Q: What is the target, and what does it look like in sequence?
A: It is an adenylate cyclase from Bacillales, an order of bacteria; enzymes of this name make cyclic AMP from ATP. The chain shown may be only one domain of the protein.
Target sequence: MSQELEIEFKNILTPDEFFRLLNELSLTEDSFVTQVNDYFDTESFALKERQSALRIRHKLDRYTLTLKEPHPDGILETHQSLSSYEMQQFKEQQQLPEGDVKTALLQYGVVIDQLNHLGSLTTKRAELPWRSGLLVLDENQYLTITDYELEFEAKEYHKGKQHFEELLQHFSITTRPTLTKIQRFFEAATLL

Q: Where on the target does the binder sit?
A: Much of the site is a helix and tail near the target's end: Ile182, Gln183, Phe185, Phe186, Glu187, Ala189 and Thr190, then Leu191 and Leu192. Around it lie Glu43, Phe45, Lys48 and Glu49, the strand residues Asn116, His117 and Leu118, and the loop residues Leu143 and Thr180. The surface is largely greasy, with charges at its edge.

Q: What is the starting binder?
A: It is a minibinder of 63 residues whose contacts come mostly from three helices.
Starting binder sequence: SPWAFVFSPENPELQREFWRAFYTFLREFRRSGPADSPDREARFLSDLRDFARRFFRERGLIR

Predicted starting complex, target first:
């Protein structure tokens, strides 16, 4: 099972809200795991044109290649583990081993040696159970920009939404429409 | 912010224009300098700001 469907709810946090949550949840630096996501697409942005994304996540000395695709009920993620050698072969020589992500890319008609590195995102992430799902706190780094985000990963949409709303109320967090990381990046990077 | 217009679901044509222009900007940036230079991020941000201002001015979204 290399595929999964993600159902998640997100809210942007102010720095004050983020650090207050750390204190209220008794989270410390040891509660956070750093992950680096490297993103890839073709020169013609073939994956972006299909509302898809390709990344390698480096976390706890493991590399995971992930293809994200739109799905009516969420985001479909297809995963393929890479060794550090295989990750190096992909980044430097645009070569992938056999696996579910490579198969999916070939079905798109993507030529693997046309995939280019677009950029990196560093996230410090803490996860803990909340009700029927997973509460996630992120500190994201985009080049020189830092922001904070609360996520709730759920197994069912309606109950998940209810629990997320209760989470925000419980911690007195202001509900904010989630802007995409892309919009947040451009606003911060361009000062427009 | 003019970015709200680009990413609004009410402006799909503007969003497509933006992505095409941005993809062109990325290609030109990659060709204009070494990929491993120590000032690459600072140069990228500077060029990105110039690109964004030009994109919006051409469309009357900023002064």
């Amino acid at each position: 099972m290399s595929q999964e469907l993600e159902i998640e709810f997100k809210n942007i946090l102010t720095p004050d809200e983020f650090f207050r949550l750390l204190n209220e949840l008794s989270l410390t630096e040891d509660s956070f795991v750093t992950q680096v996501n490297d993103y890839f697409d073709t020169e013609s942005f073939a994956l972006k044109e299909r509302q898809s994304a390709l990344r390698i996540r480096h976390k706890l000395d493991r590399y995971t290649l992930t293809l994200k695709e739109p799905h009516p009920d969420g985001i479909l993620e297809t995963h393929q583990s890479l060794s550090s050698y295989e990750m190096q072969q992909f980044k430097e020589q645009q070569q992938l081993p056999e696996g579910d992500v490579k198969t999916a890319l070939l079905q798109y008609g993507v030529v693997i040696d046309q995939l280019n590195h677009l950029g990196s995102l560093t996230t410090k992430r803490a996860e803990l159970p909340w009700r029927s799902g997973l509460l996630v706190l992120d500190e994201n780094q985009y080049l020189t920009i830092t922001d904070y985000e609360l996520e709730f990963e759920a197994k069912e949409y309606h109950k998940g939404k209810q629990h997320f709303e209760e989470l925000l109320q419980h911690f007195s967090i202001t509900t904010r429409p989630t802007l995409t990381k892309i919009q947040r990046f451009f606003e911060a990077a361009t000062l427009l | 912010s003019p970015w709200a217009f680009v990413f609004s679901p009410e402006n799909p044509e503007l969003q497509r224009e933006f992505w095409r222009a941005f993809y062109t900007f990325l290609r030109e940036f990659r060709r204009s300098g070494p990929a491993d230079s120590p000032d690459r991020e600072a140069r990228f941000l500077s060029d990105l700001r110039d690109f964004a201002r030009r994109f919006f001015r051409e469309r009357g979204l900023i002064r």

Q: How are the candidates judged?
A: Every structure and every outcome here is computed, by scoring modelled interfaces; nothing has been measured in the laboratory. Each candidate is compared with the current lead, which at first is the starting binder.

Q: One candidate carries two mutations in the binder's first helix: serine in place of Trp3 and leucine in place of Phe7. Trp3 packs against the target's Phe186, Glu187, Thr190 and Leu192 and hydrogen-bonds to Thr190; Phe7 packs against Ile182, Gln183 and Phe186. My colleague thinks this candidate binds more poorly than the current lead. Is that so?
A: Yes, the prediction is much weaker binding, and the lead stands. Neither new residue is placed reliably at the site. Losing two aromatic side chains from a greasy surface probably explains it, though the pair cannot be separated.

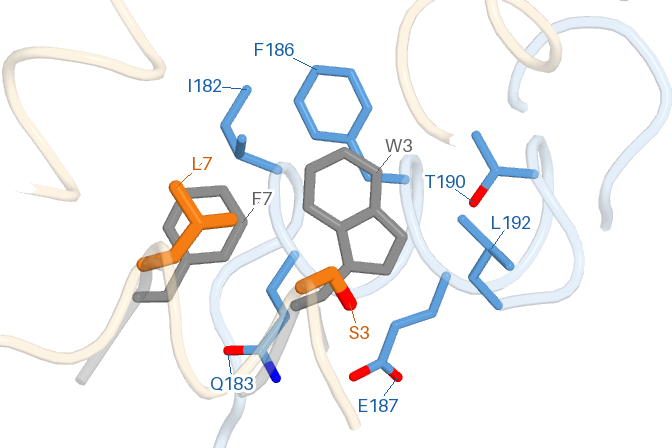
Serine at binder position 3 and leucine at position 7 (orange) over the old side chains (gray), near target residues (blue) Ile182, Gln183, Phe186, Glu187, Thr190 and Leu192, with the variant laid onto the earlier pose. The close-ups each come from a single predicted structure, whose polar contacts are dashed; some don't hold up in repeat predictions, and the text doesn't count them.

Q: Next, leucine in place of Glu41, a third-helix residue that packs against the target's Leu143. True or false: this candidate binds less tightly than the current lead?
A: False; predicted binding is roughly equal, and the lead is kept. Leu41 still packs against Leu143 and adds Thr144. The extra greasy contact seems to bring little, perhaps because this is the rim of the interface.

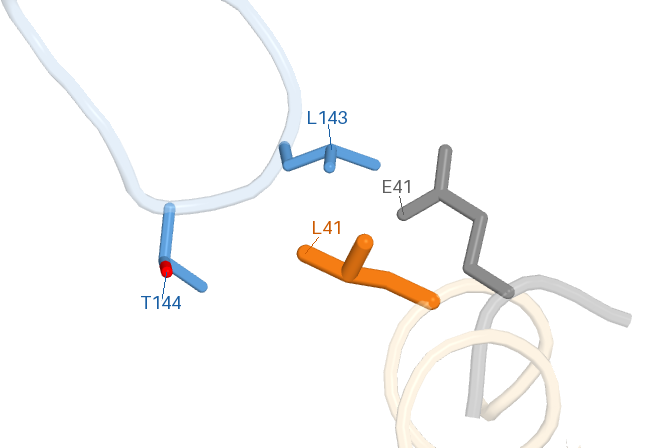
Leucine in place of the binder's Glu41, with target residues Leu143 and Thr144.

Q: Summarise the binding consequence of two tryptophans, one in place of Phe22 in the second helix, which packs against the target's Phe186, and one in place of Phe44 in the third, which only grazes Phe185.
A: Greatly reduced binding, by prediction, so the lead is unchanged. Neither tryptophan has a dependable position in the model. Added bulk may be the problem, but the candidate does not show which mutation matters.

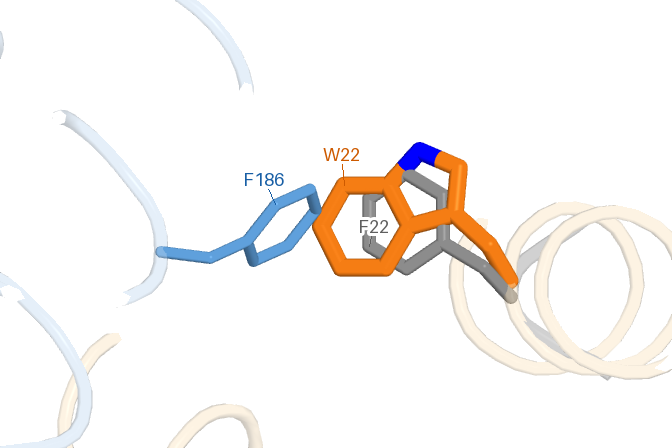
Tryptophan in place of the binder's Phe22, with target residue Phe186 and the variant laid onto the earlier pose.

Q: What happens to binding if we put alanine in place of Leu48, which packs against the target's Phe185, Phe186 and Thr190 from the third helix?
A: It is expected to get much weaker, and the lead stays. The model finds no trustworthy placement for Ala48. Alanine is greasy but small, so it probably leaves the two phenylalanines poorly covered.

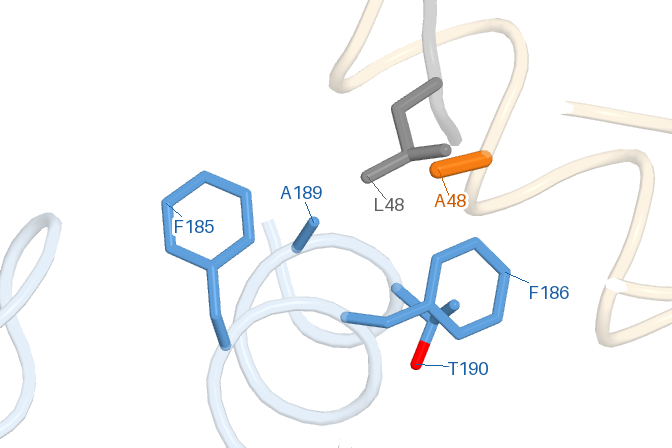
Alanine in place of the binder's Leu48, with target residues Phe185, Phe186, Ala189 and Thr190.

Q: Tell me what glutamate in place of Arg27 does to affinity for the target. Arg27, in the second helix, packs against the target's Glu43.
A: It lowers it, according to the model, and the lead holds. Glu27 leaves Glu43 and makes only slight contact with His117, while the binder's Tyr23 and Leu26 lose their packing on Lys48 and Phe45. A likely reason is that two negative charges repel.

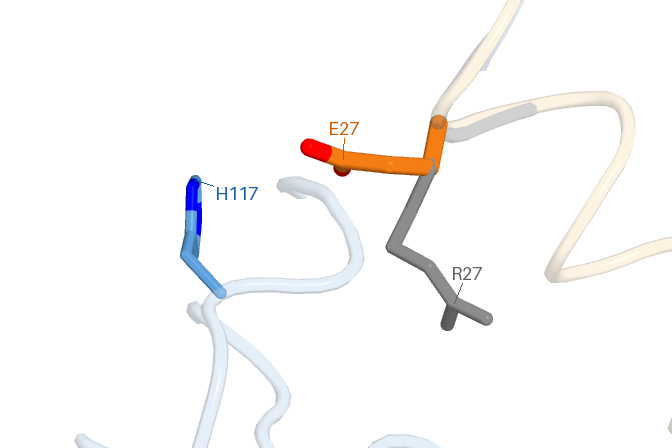
Glutamate in place of the binder's Arg27, with target residue His117 and the old binder laid onto the new pose.

Q: This candidate carries tryptophan in place of Phe18 and phenylalanine in place of Trp19, both in the second helix. Phe18 packs against the target's Phe186, and Trp19 against Lys48 and Ile182. My colleague expects poorer binding than the current lead. Do you agree?
A: No, it is predicted to bind more strongly, and it becomes the current lead. Trp18 keeps Phe186, while Phe19 now touches Phe45, Lys48, Ile182 and Phe186. Nearby, the binder's Arg16 packs against Glu49 and Tyr23 hydrogen-bonds to Asn116, although Ser1 loses its hydrogen bond to Glu187. The broader aromatic contact at position 19 may help, but the two mutations share the credit.

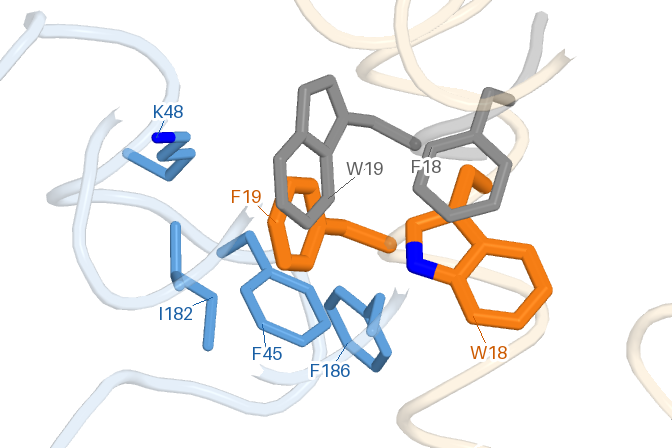
Tryptophan in place of the binder's Phe18 and phenylalanine in place of Trp19, with target residues Phe45, Lys48, Ile182 and Phe186.

Q: Back to Leu48, which in this lead packs against the target's Phe185 and Thr190. True or false: tyrosine in its place binds less tightly than the current lead?
A: True; binding is predicted to be far weaker, so the lead remains. Tyr48 has no reliable pose. Alanine is smaller than leucine and tyrosine is larger and more polar, and both fare badly here, which suggests a position that is fussy about size.

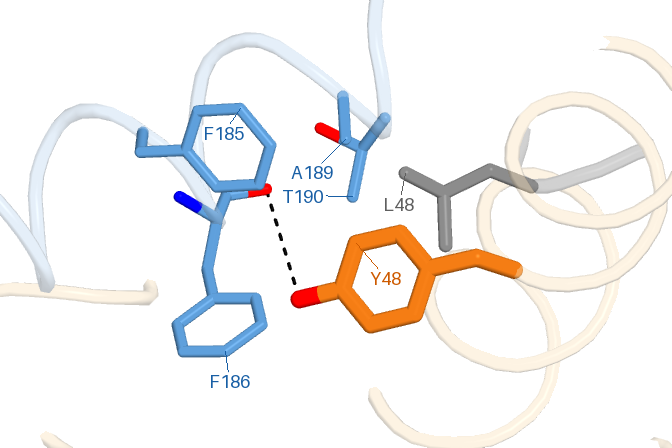
Tyrosine in place of the binder's Leu48, with target residues Phe185, Phe186, Ala189 and Thr190.

Q: Summarise the binding consequence of asparagine in place of Gln15, a second-helix residue that makes only slight contact with the target's Lys48.
A: Enhanced binding, by prediction, and this candidate is the new lead. Asn15 hydrogen-bonds to Lys48. Both residues carry the same polar amide group, so the gain plausibly comes from the shorter side chain making a bond that the longer one did not.

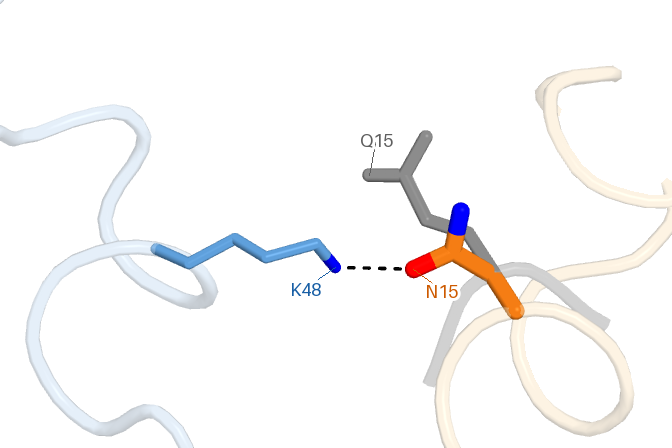
Asparagine in place of the binder's Gln15, with target residue Lys48.

Q: What happens if we go with tryptophan in place of Phe7, which packs against the target's Ile182, Gln183 and Phe186?
A: Binding gets much weaker in the model, and the lead is retained. Trp7 cannot be placed with confidence. Since tryptophan is also aromatic and greasy, its larger size is the likelier fault.

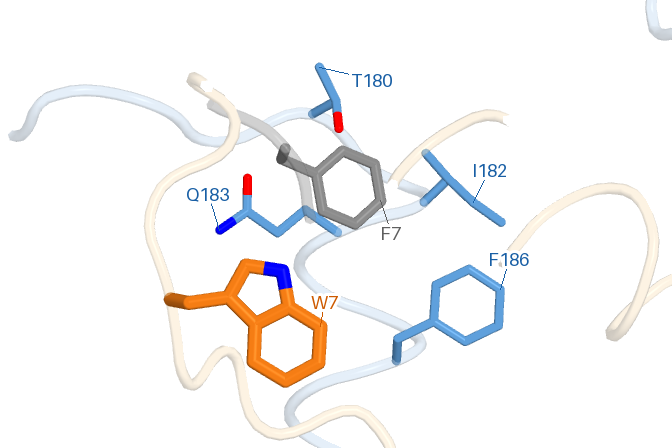
Tryptophan in place of the binder's Phe7, with target residues Thr180, Ile182, Gln183 and Phe186 and the variant laid onto the earlier pose.

Q: Tell me what isoleucine in place of Trp18 together with valine in place of Leu45 does to affinity. Trp18 packs against the target's Phe186, and Leu45, in the third helix, against Ala189.
A: It is predicted to lower it sharply, and the lead stands. Ile18 has no steady contact with the target, Val45 only grazes Leu143 and Ala189, and the binder's Phe19 no longer packs against Phe186. Lost greasy contact is a fair explanation, but the blame cannot be divided between the two.

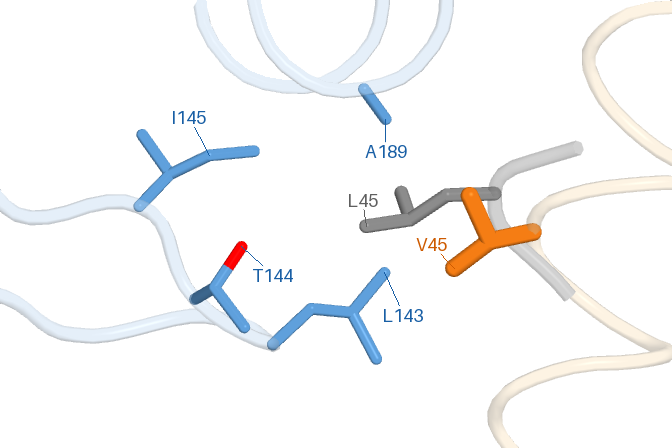
Valine in place of the binder's Leu45, with target residues Leu143, Thr144, Ile145 and Ala189.

Q: At Glu41, still packed against the target's Leu143, this candidate has alanine. Is my colleague right that it binds more poorly than the current lead?
A: No, the predicted binding is comparable, and the lead is kept. Ala41 still packs against Leu143. As with leucine earlier, losing the charge costs little, so glutamate's charge seems unimportant here.

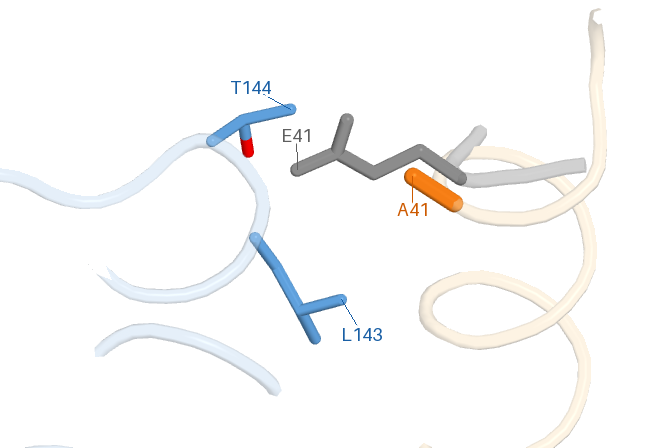
Alanine in place of the binder's Glu41, with target residues Leu143 and Thr144.

Q: True or false: alanine in place of Arg49, a third-helix residue that packs against the target's Thr190 and Leu191, binds less tightly than the current lead?
A: True, and by a wide margin in the prediction; the lead is unchanged. Ala49 has no dependable placement. Alanine lacks arginine's length and charge, so it probably cannot replace those contacts.

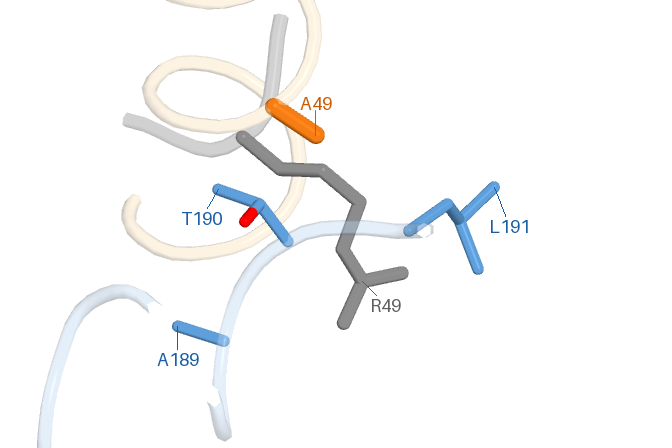
Alanine in place of the binder's Arg49, with target residues Ala189, Thr190 and Leu191.

Q: Summarise the binding consequence of asparagine in place of Arg27, which in this lead forms a salt bridge with the target's Glu43.
A: Strongly reduced binding, as modelled, so the lead stays. Asn27 is not placed reliably. Asparagine is polar but uncharged and cannot form the salt bridge. Glutamate also did worse here, so a positive charge appears to matter, though why asparagine falls further, in a different lead, is unclear.

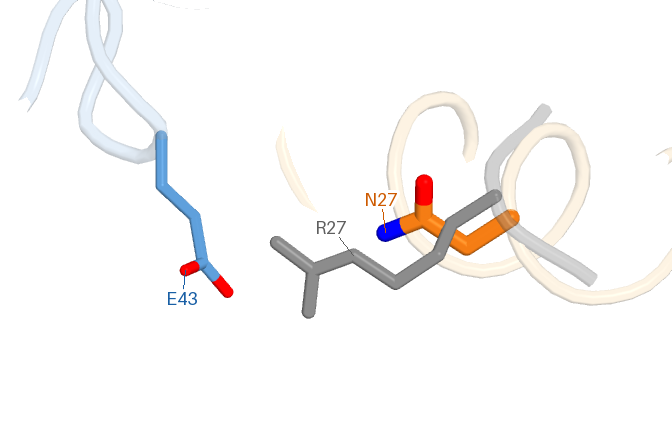
Asparagine in place of the binder's Arg27, with target residue Glu43 and the variant laid onto the earlier pose.

Q: What happens to binding if tryptophan takes the place of Phe19, which packs against the target's Phe45, Lys48, Ile182 and Phe186?
A: It is predicted to weaken greatly, and the lead holds. Trp19 touches the same four residues, so its own contacts don't explain the drop. The losses are next door: the binder's Arg16 gives up its packing and salt bridge with Glu49, and Arg30 its hydrogen bond to the backbone of His117. The bulkier ring may disturb these neighbours.

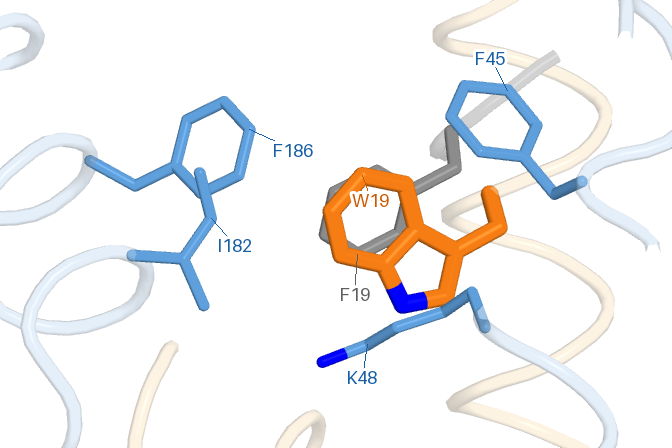
Tryptophan in place of the binder's Phe19, with target residues Phe45, Lys48, Ile182 and Phe186.

Q: Tell me what phenylalanine in place of Glu41, the residue beside the target's Leu143, does to affinity.
A: It lowers it a great deal, by prediction, and the lead remains. Phe41 finds no reliable pose. Leucine and alanine were both tolerated, so greasiness is not the trouble; the size of the aromatic ring may be.

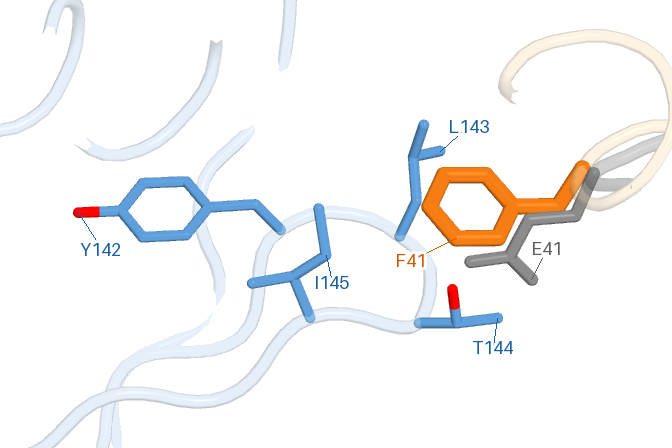
Phenylalanine in place of the binder's Glu41, with target residues Tyr142, Leu143, Thr144 and Ile145 and the variant laid onto the earlier pose.

Q: Now glycine in place of Tyr23, in the second helix. Tyr23 packs against the target's Glu43, Phe45, Asn116 and Leu118 and hydrogen-bonds to Asn116. My colleague thinks the candidate binds more poorly than the current lead. Your opinion?
A: No, the model has it binding more strongly, and it becomes the lead. That is surprising, because Gly23 barely meets Glu43 and Phe45, and the binder's Glu41 and Phe44 lose Leu143. In exchange, Phe22 packs against Phe45, Arg27 against Glu43 and Arg30 against Asn116. Removing a large side chain may make room for these neighbours, but the contacts do not settle it, and glycine usually loosens a helix.

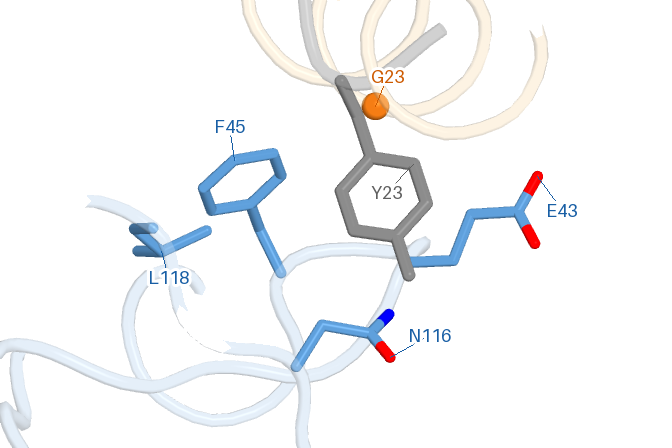
Glycine in place of the binder's Tyr23, with target residues Glu43, Phe45, Asn116 and Leu118.

Q: This candidate pairs glutamine in place of Arg30, which packs against the target's Asn116, with tyrosine in place of Arg40, which has no steady contact with the target. True or false: it binds less tightly than the current lead?
A: True; predicted binding is far weaker, and the lead stands. Neither new residue is confidently placed. Two positive charges are gone, but the candidate does not tell us which mutation does the damage.

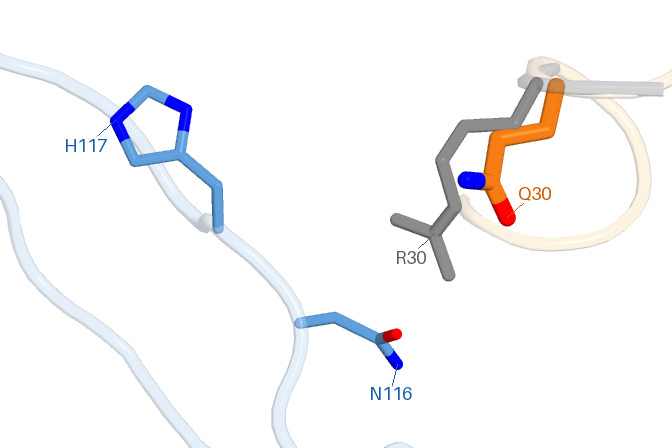
Glutamine in place of the binder's Arg30, with target residues Asn116 and His117 and the variant laid onto the earlier pose.

Q: Which design is the best overall?
A: It is the one carrying Asn15, Trp18, Phe19 and Gly23, and it is predicted to bind far better than the starting binder.
Final binder sequence: SPWAFVFSPENPELNREWFRAFGTFLREFRRSGPADSPDREARFLSDLRDFARRFFRERGLIR

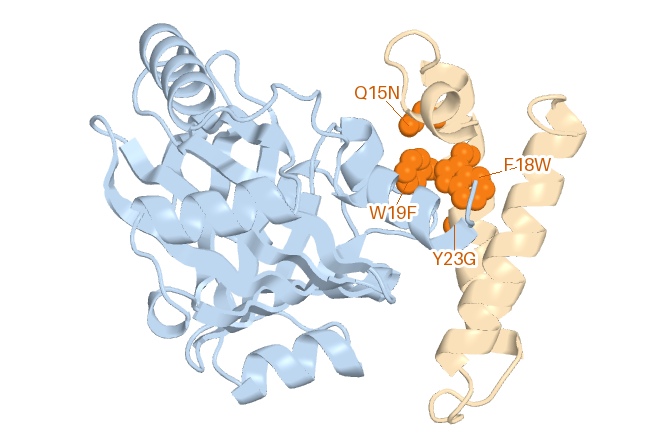
The whole final complex, target in pale blue and binder in pale orange, with the side chains that differ from the start as orange spheres.

Q: What, then, does this target want from a binder?
A: The predictions favor greasy side chains of well-judged size over the target's Ile182, Phe185 and Phe186. Phenylalanine suits binder positions 7 and 19, where swapping in tryptophan alone is costly, and leucine suits position 48, where both alanine and tyrosine do badly. Trp3, Trp18, Phe22 and Leu45 also cover greasy surface, but they were changed only alongside other residues, so their separate worth is unproven.

At the edge, the predictions favor matching the target's charges and polar groups: arginine at 27 facing Glu43, and asparagine at 15 bonding to Lys48. Arginine at 49, along Thr190 and Leu191, should be kept rather than cut to alanine. Arg30 is best left alone too, though it was tested only together with Arg40. Position 41 accepts glutamate, leucine or alanine but not phenylalanine, and position 23 does better with glycine than tyrosine, for reasons only partly visible.

What the predictions advise avoiding is extra aromatic bulk where the fit is already close, and loss of the positive charge opposite Glu43. Nor should more contacts at one residue be taken as a sign of stronger predicted binding, as positions 19 and 23 both show.